# A minibinder against an FHA domain-containing protein from Eggerthellaceae

Target sequence: MTTKCPVCDSEIQDGIESCPTCGFRLSGSTQQFKPVQIENAPAAPAAAIPEVATKTACIVVLSGITKGSKYELGRGPEPTTIGRDPKRNIFLNDMTVSRAHASIMFEQGEWIIRDEGSFNGVWVNNKSVETKVLQNNDIIQLGNFLLEFHCYVK

Starting minibinder: QSMMERRLAVLVRRAARLLRKARTLDELYELIAGFEYKIRMVRGYPRFPRKFYRIYERAKAKARRLQ

Every structure and binding effect described here was computed, and none was measured.

## 1. M41E

We began on the binder's second helix, where Met41 rested against the target's Ser18. Replacing it with glutamate was computed to be favorable, and this mutant became the current lead. The binder settled differently, with Glu41 forming a salt bridge to target Arg25 and the first helix trading some contacts. Pairing an acid with that arginine probably helped.

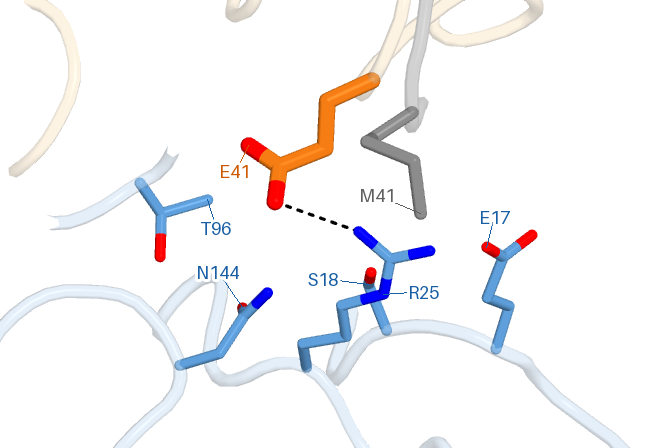
M41E near target Ser18 and Arg25, with the old side chain in gray, the new one in orange and target residues in blue. Throughout, dashed lines are the polar contacts of just the one model drawn; the text follows the consensus of the predictions, so the two can differ.

## 2. M3I

Near the start of the first helix, the binder's Met3 touched target Thr21 and Cys22. Isoleucine was computed to be about neutral, so we kept methionine. Ile3 met target Cys8 and Thr21, apparently exchanging one small hydrophobic contact for another.

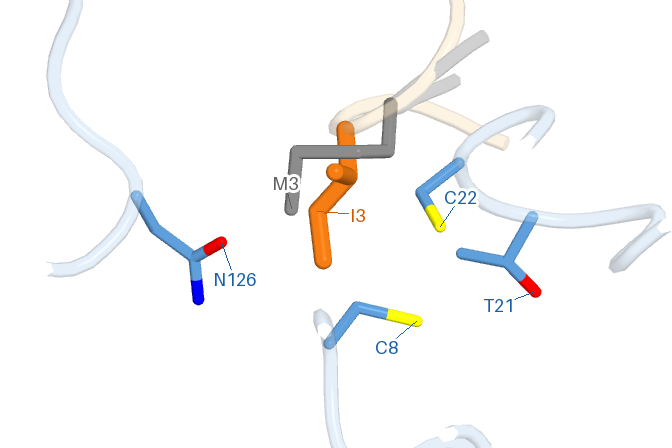
M3I beside target Cys8, Thr21 and Cys22.

## 3. F35Y

Back on the second helix, the binder's Phe35 lay against target Phe119. Adding a hydroxyl to make tyrosine was computed to be strongly unfavorable. Tyr35 still reached Phe119, but the binder moved and its first helix lost hold of target Thr21 and Cys22. The hydroxyl may have been hard to accommodate in such greasy surroundings.

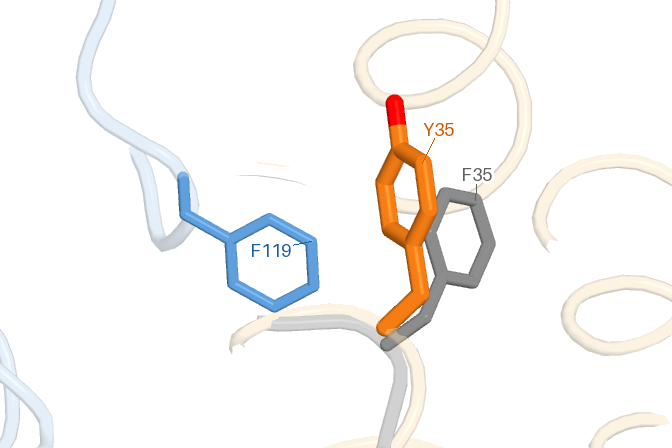
F35Y at target Phe119, with the old binder laid onto the new pose.

## 4. R7W

Arg7, on the binder's first helix, leaned on target Trp123 and Cys22, and hydrogen-bonded to Asn126, Gln141 and the Cys22 backbone. The tryptophan mutant was computed to be highly unfavorable. Trp7 retained only the Trp123 contact, and the binder changed position. Arginine offers both a long stem for packing and a polar tip, and tryptophan seemed to do only the first job.

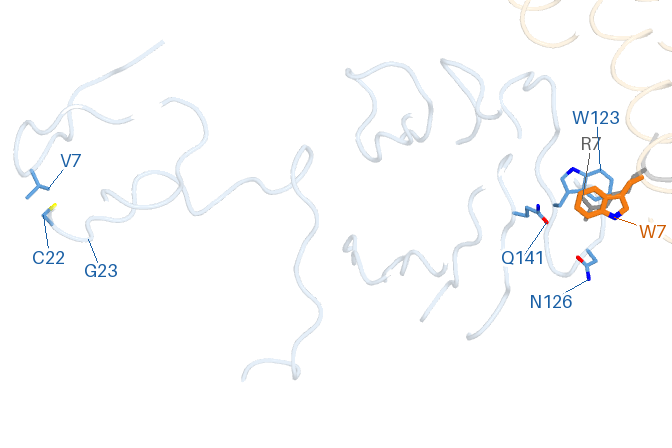
R7W among target Cys22, Trp123, Asn126 and Gln141.

## 5. L18V and F35Y

Here two replacements came together. On the binder's first helix, Leu18 touched target Gly117 and Phe119, while Phe35 met Phe119 from the second. The pair was computed to be strongly unfavorable, and no reliable binding arrangement emerged. Since F35Y had already done badly alone, we could not say how much the shorter valine cost.

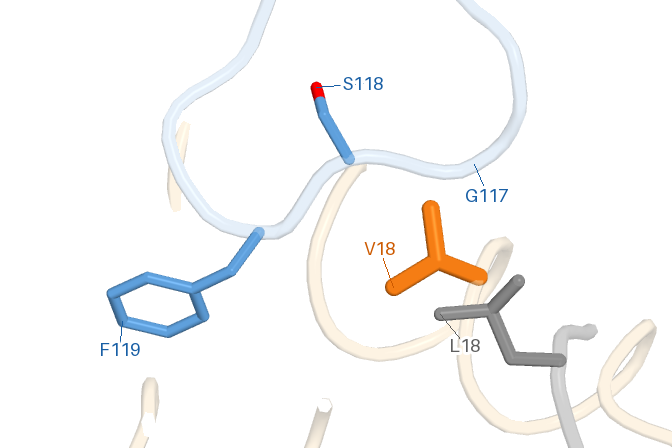
L18V near target Gly117, Ser118 and Phe119.

## 6. E30D

Glu30, on the binder's second helix, formed salt bridges with target Arg84 and Arg99, and also hydrogen-bonded to the Arg99 backbone. Shortening it to aspartate was computed to be unfavorable. Asp30 held on to only the Arg99 salt bridge. The charge was unchanged, so the likely problem was reach.

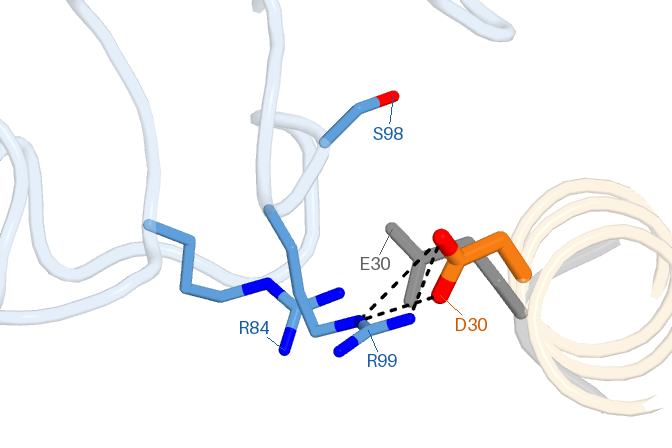
E30D with target Arg84, Ser98 and Arg99.

## 7. L11F

What about phenylalanine in place of the binder's Leu11, a first-helix residue touching target Phe119? This replacement was computed to be very unfavorable. The mutant could not be placed on the target with confidence, leaving no contacts to inspect. Perhaps the rigid ring did not fit the space leucine had occupied.

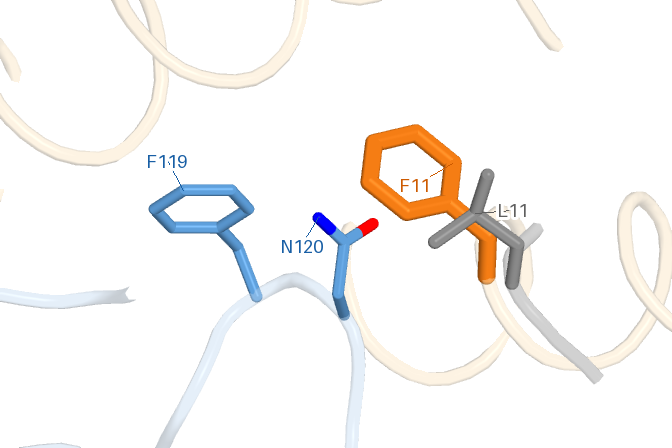
L11F beside target Phe119 and Asn120.

## 8. G34V

Gly34, in the middle of the binder's second helix, only grazed target Phe119. A valine there was computed to be strongly unfavorable, with no dependable model of the complex. Valine branches right beside the backbone, which suits helices poorly and may have crowded this spot.

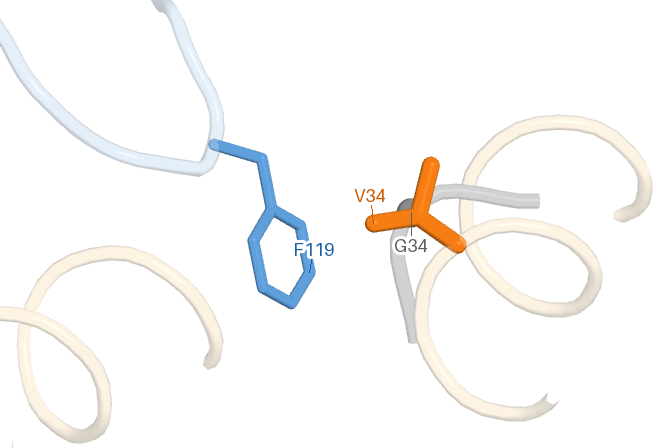
G34V next to target Phe119.

## 9. L31F

One helical turn earlier, the binder's Leu31 also contacted target Phe119. Changing it to phenylalanine was computed to be highly unfavorable. Again the binder's placement was uncertain. As at position 11, I would suspect that the ring was too bulky for the cluster around Phe119.

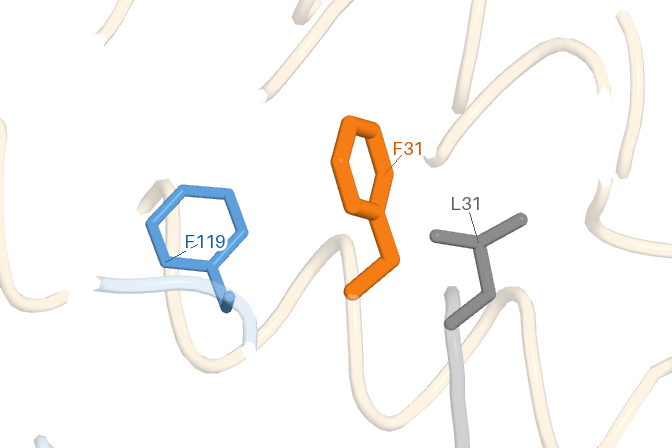
L31F next to target Phe119.

## 10. E41M and F52K

This mutant restored methionine at binder position 41, where glutamate had paired with target Arg25. It also put lysine in place of Phe52, which touched target Phe119 from the third helix. The combination was computed to be strongly unfavorable and gave no trustworthy complex. The starting design had docked with Met41, so suspicion fell on Lys52, which probably brought a charge into a hydrophobic cluster.

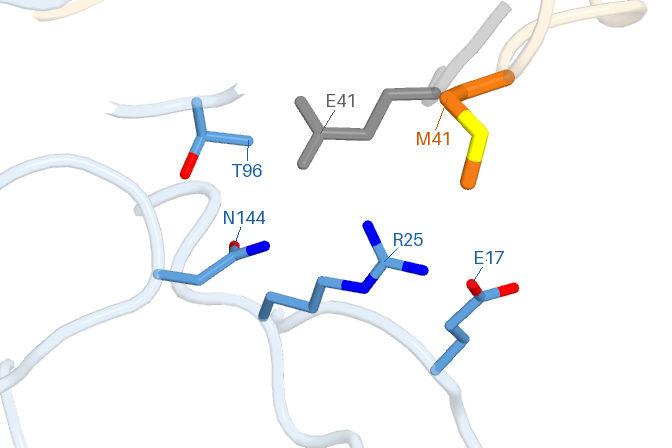
E41M near target Glu17 and Arg25, with the mutant laid onto the earlier design's pose.

## 11. L18Q and F35T

We returned to the binder's Leu18, against target Gly117 and Phe119, and its Phe35, against Phe119. Glutamine and threonine at these sites were together computed to be unfavorable. Gln18 gave up leucine's contacts for a hydrogen bond to the target's Ser118 backbone, while Thr35 still touched Phe119 in a repositioned complex. Thinner hydrophobic cover around Phe119 was a plausible cause, though the two replacements could not be separated.

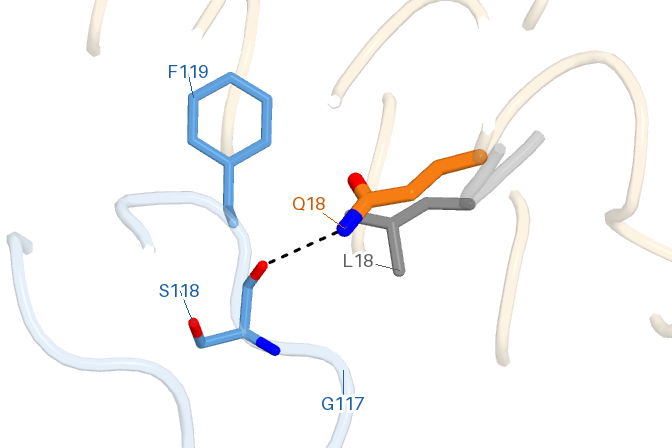
L18Q near target Gly117, Ser118 and Phe119.

## 12. A33E and F35L

Both replacements fell on the binder's second helix, where Ala33 had no lasting target contact and Phe35 touched target Phe119. This mutant was computed to be favorable, and both were carried into the current lead. Glu33 formed salt bridges with target Arg84 and Arg99 and lay against Met95, while Leu35 preserved the Phe119 contact.

As the binder moved, its Leu11 reached target Asn120 and Trp123, and its Lys38 hydrogen-bonded to Asn120. Those same gains had appeared in the previous mutant, so they were not enough to explain the result. The added acid and the compact, nonpolar leucine may each have helped, but neither was tested alone.

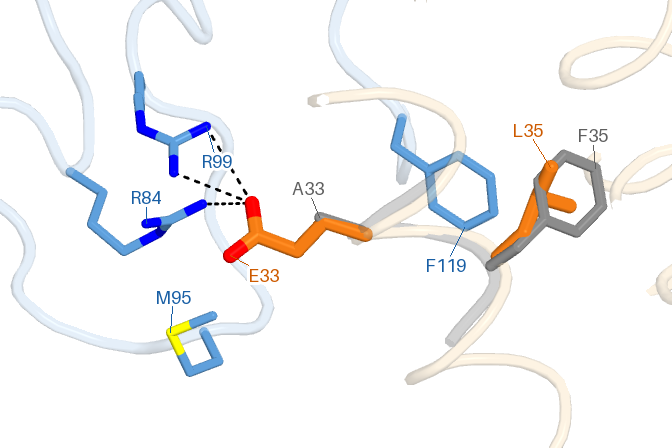
A33E and F35L with target Arg84, Met95, Arg99 and Phe119, the old binder laid onto the new pose.

## 13. R43Y

In the loop after the binder's second helix, Arg43 touched target Pro6. Tyrosine was computed to be strongly unfavorable here. Yet Tyr43 kept that contact and added a hydrogen bond to the target's Lys4 backbone. The contacts did not explain this outcome.

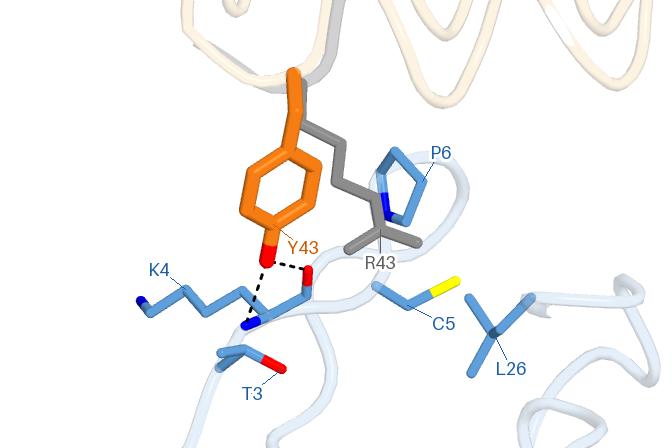
R43Y near target Lys4 and Pro6.

## 14. G34L

Next we revisited the binder's Gly34, still only brushing target Phe119, this time with leucine. The replacement was computed to be favorable, and the mutant took over as the current lead. Leu34 nestled against target Met95 and Phe119. Elsewhere, binder Ala15 reached Phe119 and binder Asp26 engaged target Arg99, although binder Glu33 lost its bridge to target Arg84.

Why leucine and not valine? Leucine suits a helix and branches farther from the backbone, so it could plausibly fill the gap without crowding. But valine had been tried beside Phe35, and the smaller Leu35 may also have made room.

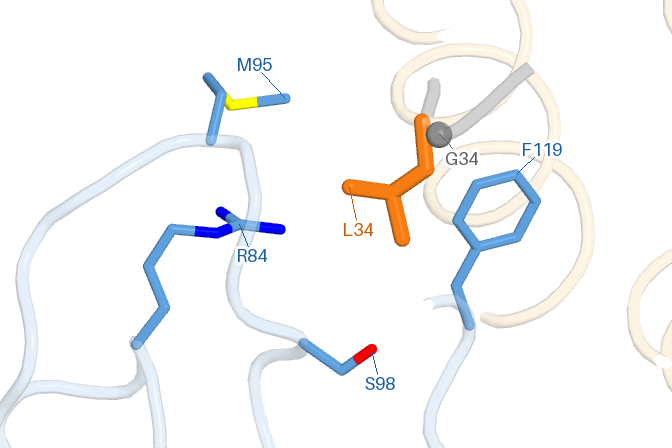
G34L with target Met95 and Phe119.

## 15. E36Y

In the current lead, it was Glu36 on the binder's second helix that paired with target Arg25. A tyrosine in its place was computed to be unfavorable. Tyr36 touched target Pro6 and Phe24, and binder Tyr29 found new contacts nearby. However, the salt bridge was gone, and binder Leu34 and Tyr37 slipped off target Met95 and Thr96, respectively. The added packing apparently did not repay those losses.

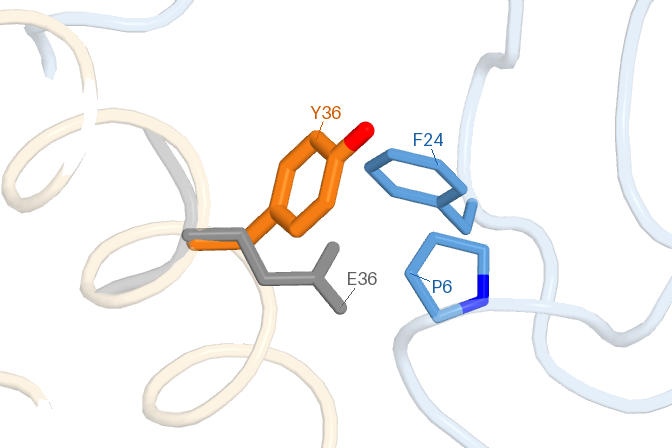
E36Y near target Pro6 and Phe24, with the old binder laid onto the new pose.

## 16. E36R and Y53P

This mutant reversed the charge of the binder's Glu36, the partner of target Arg25. It also placed proline at third-helix Tyr53, which lay against target Val7 and Phe24. Together they were computed to be unfavorable. Neither new residue held a steady target contact, and the binder shifted. Arginine could have repelled Arg25 and proline could have disturbed the helix, but their shares remained unknown.

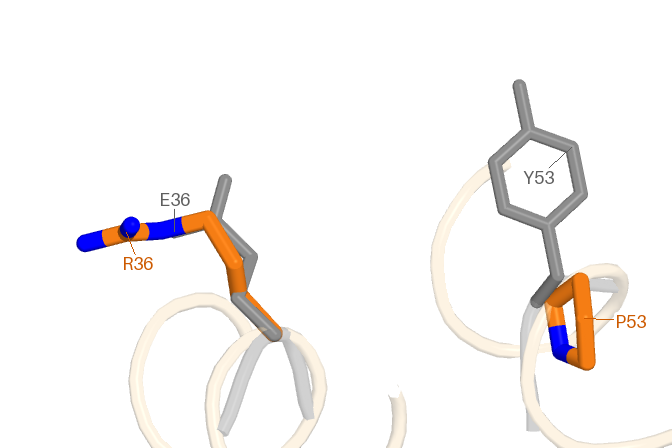
E36R and Y53P, with the old binder laid onto the new pose and no target residue close enough to be drawn.

## 17. Y53W

We then changed the binder's Tyr53 alone, exchanging the ring that touched target Val7 and Phe24 for tryptophan. The effect was computed to be roughly neutral, and tyrosine stayed. Trp53 kept Val7 but lost Phe24, suggesting that this site tolerated a larger aromatic without profiting from it.

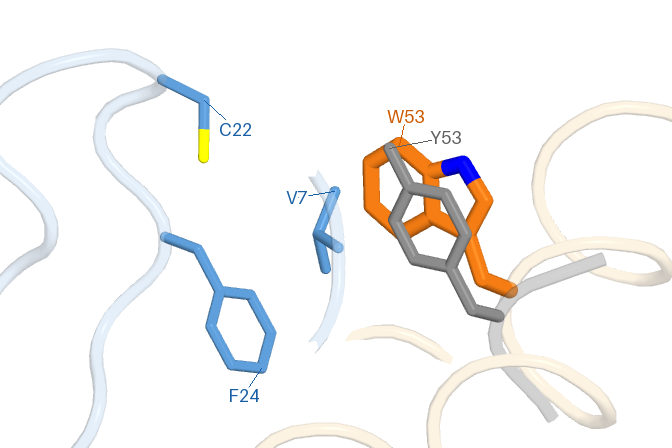
Y53W near target Val7, Cys22 and Phe24.

## What the predictions favored

The best design came from mutant 14 and carried A33E, G34L, F35L and M41E. It was computed to be far more favorable than the start, with a confidently modelled interface.

Final minibinder: QSMMERRLAVLVRRAARLLRKARTLDELYELIELLEYKIREVRGYPRFPRKFYRIYERAKAKARRLQ

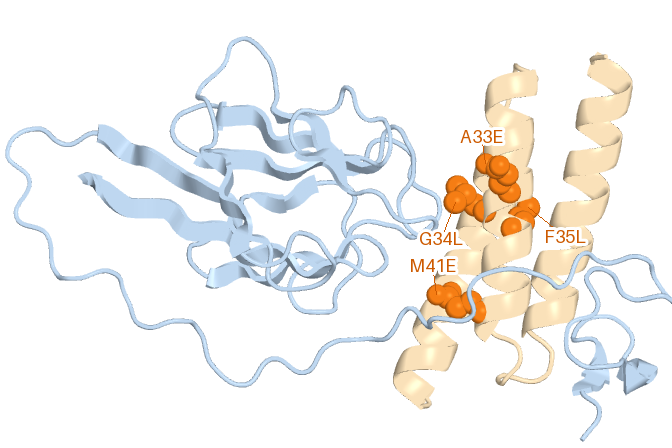
The whole final complex, with the target in pale blue, the binder in pale orange and side chains that differ from the start as orange spheres.

So what did this target want? Above all, the predictions favored a snug hydrophobic cradle for its Phe119, built from binder leucines 18, 31, 34 and 35, together with Ala15 and the stem of Lys38. Leu11 sat alongside, against target Phe33 and Asn120.

Around that center, they favored acids facing the target's arginines: Glu30 for Arg84 and Arg99, Asp26 for Arg99, and Glu36 for Arg25. The binder's Glu41 ended up against the target's Gln31 to Phe33, and its Glu33 had no steady contact in the final model, so their early salt bridges were not lasting features.

On the first helix, the predictions favored Arg7, lying along target Trp123 and bonding to Asn126 and Gln141. Binder Arg14 paired with target Asp115 and Glu130, and Arg17 with Glu130, though neither was varied. Toward the target's N-terminus, they favored keeping Arg43 by Pro6 and accepted either tyrosine or tryptophan at binder position 53.

Finally, the predictions argued against larger aromatics at binder positions 7, 11 and 31, tyrosine at 35, 36 or 43, a shorter acid at 30 and valine at 34. Less directly, they also warned against polar or charged side chains among the hydrophobic residues gathered around target Phe119.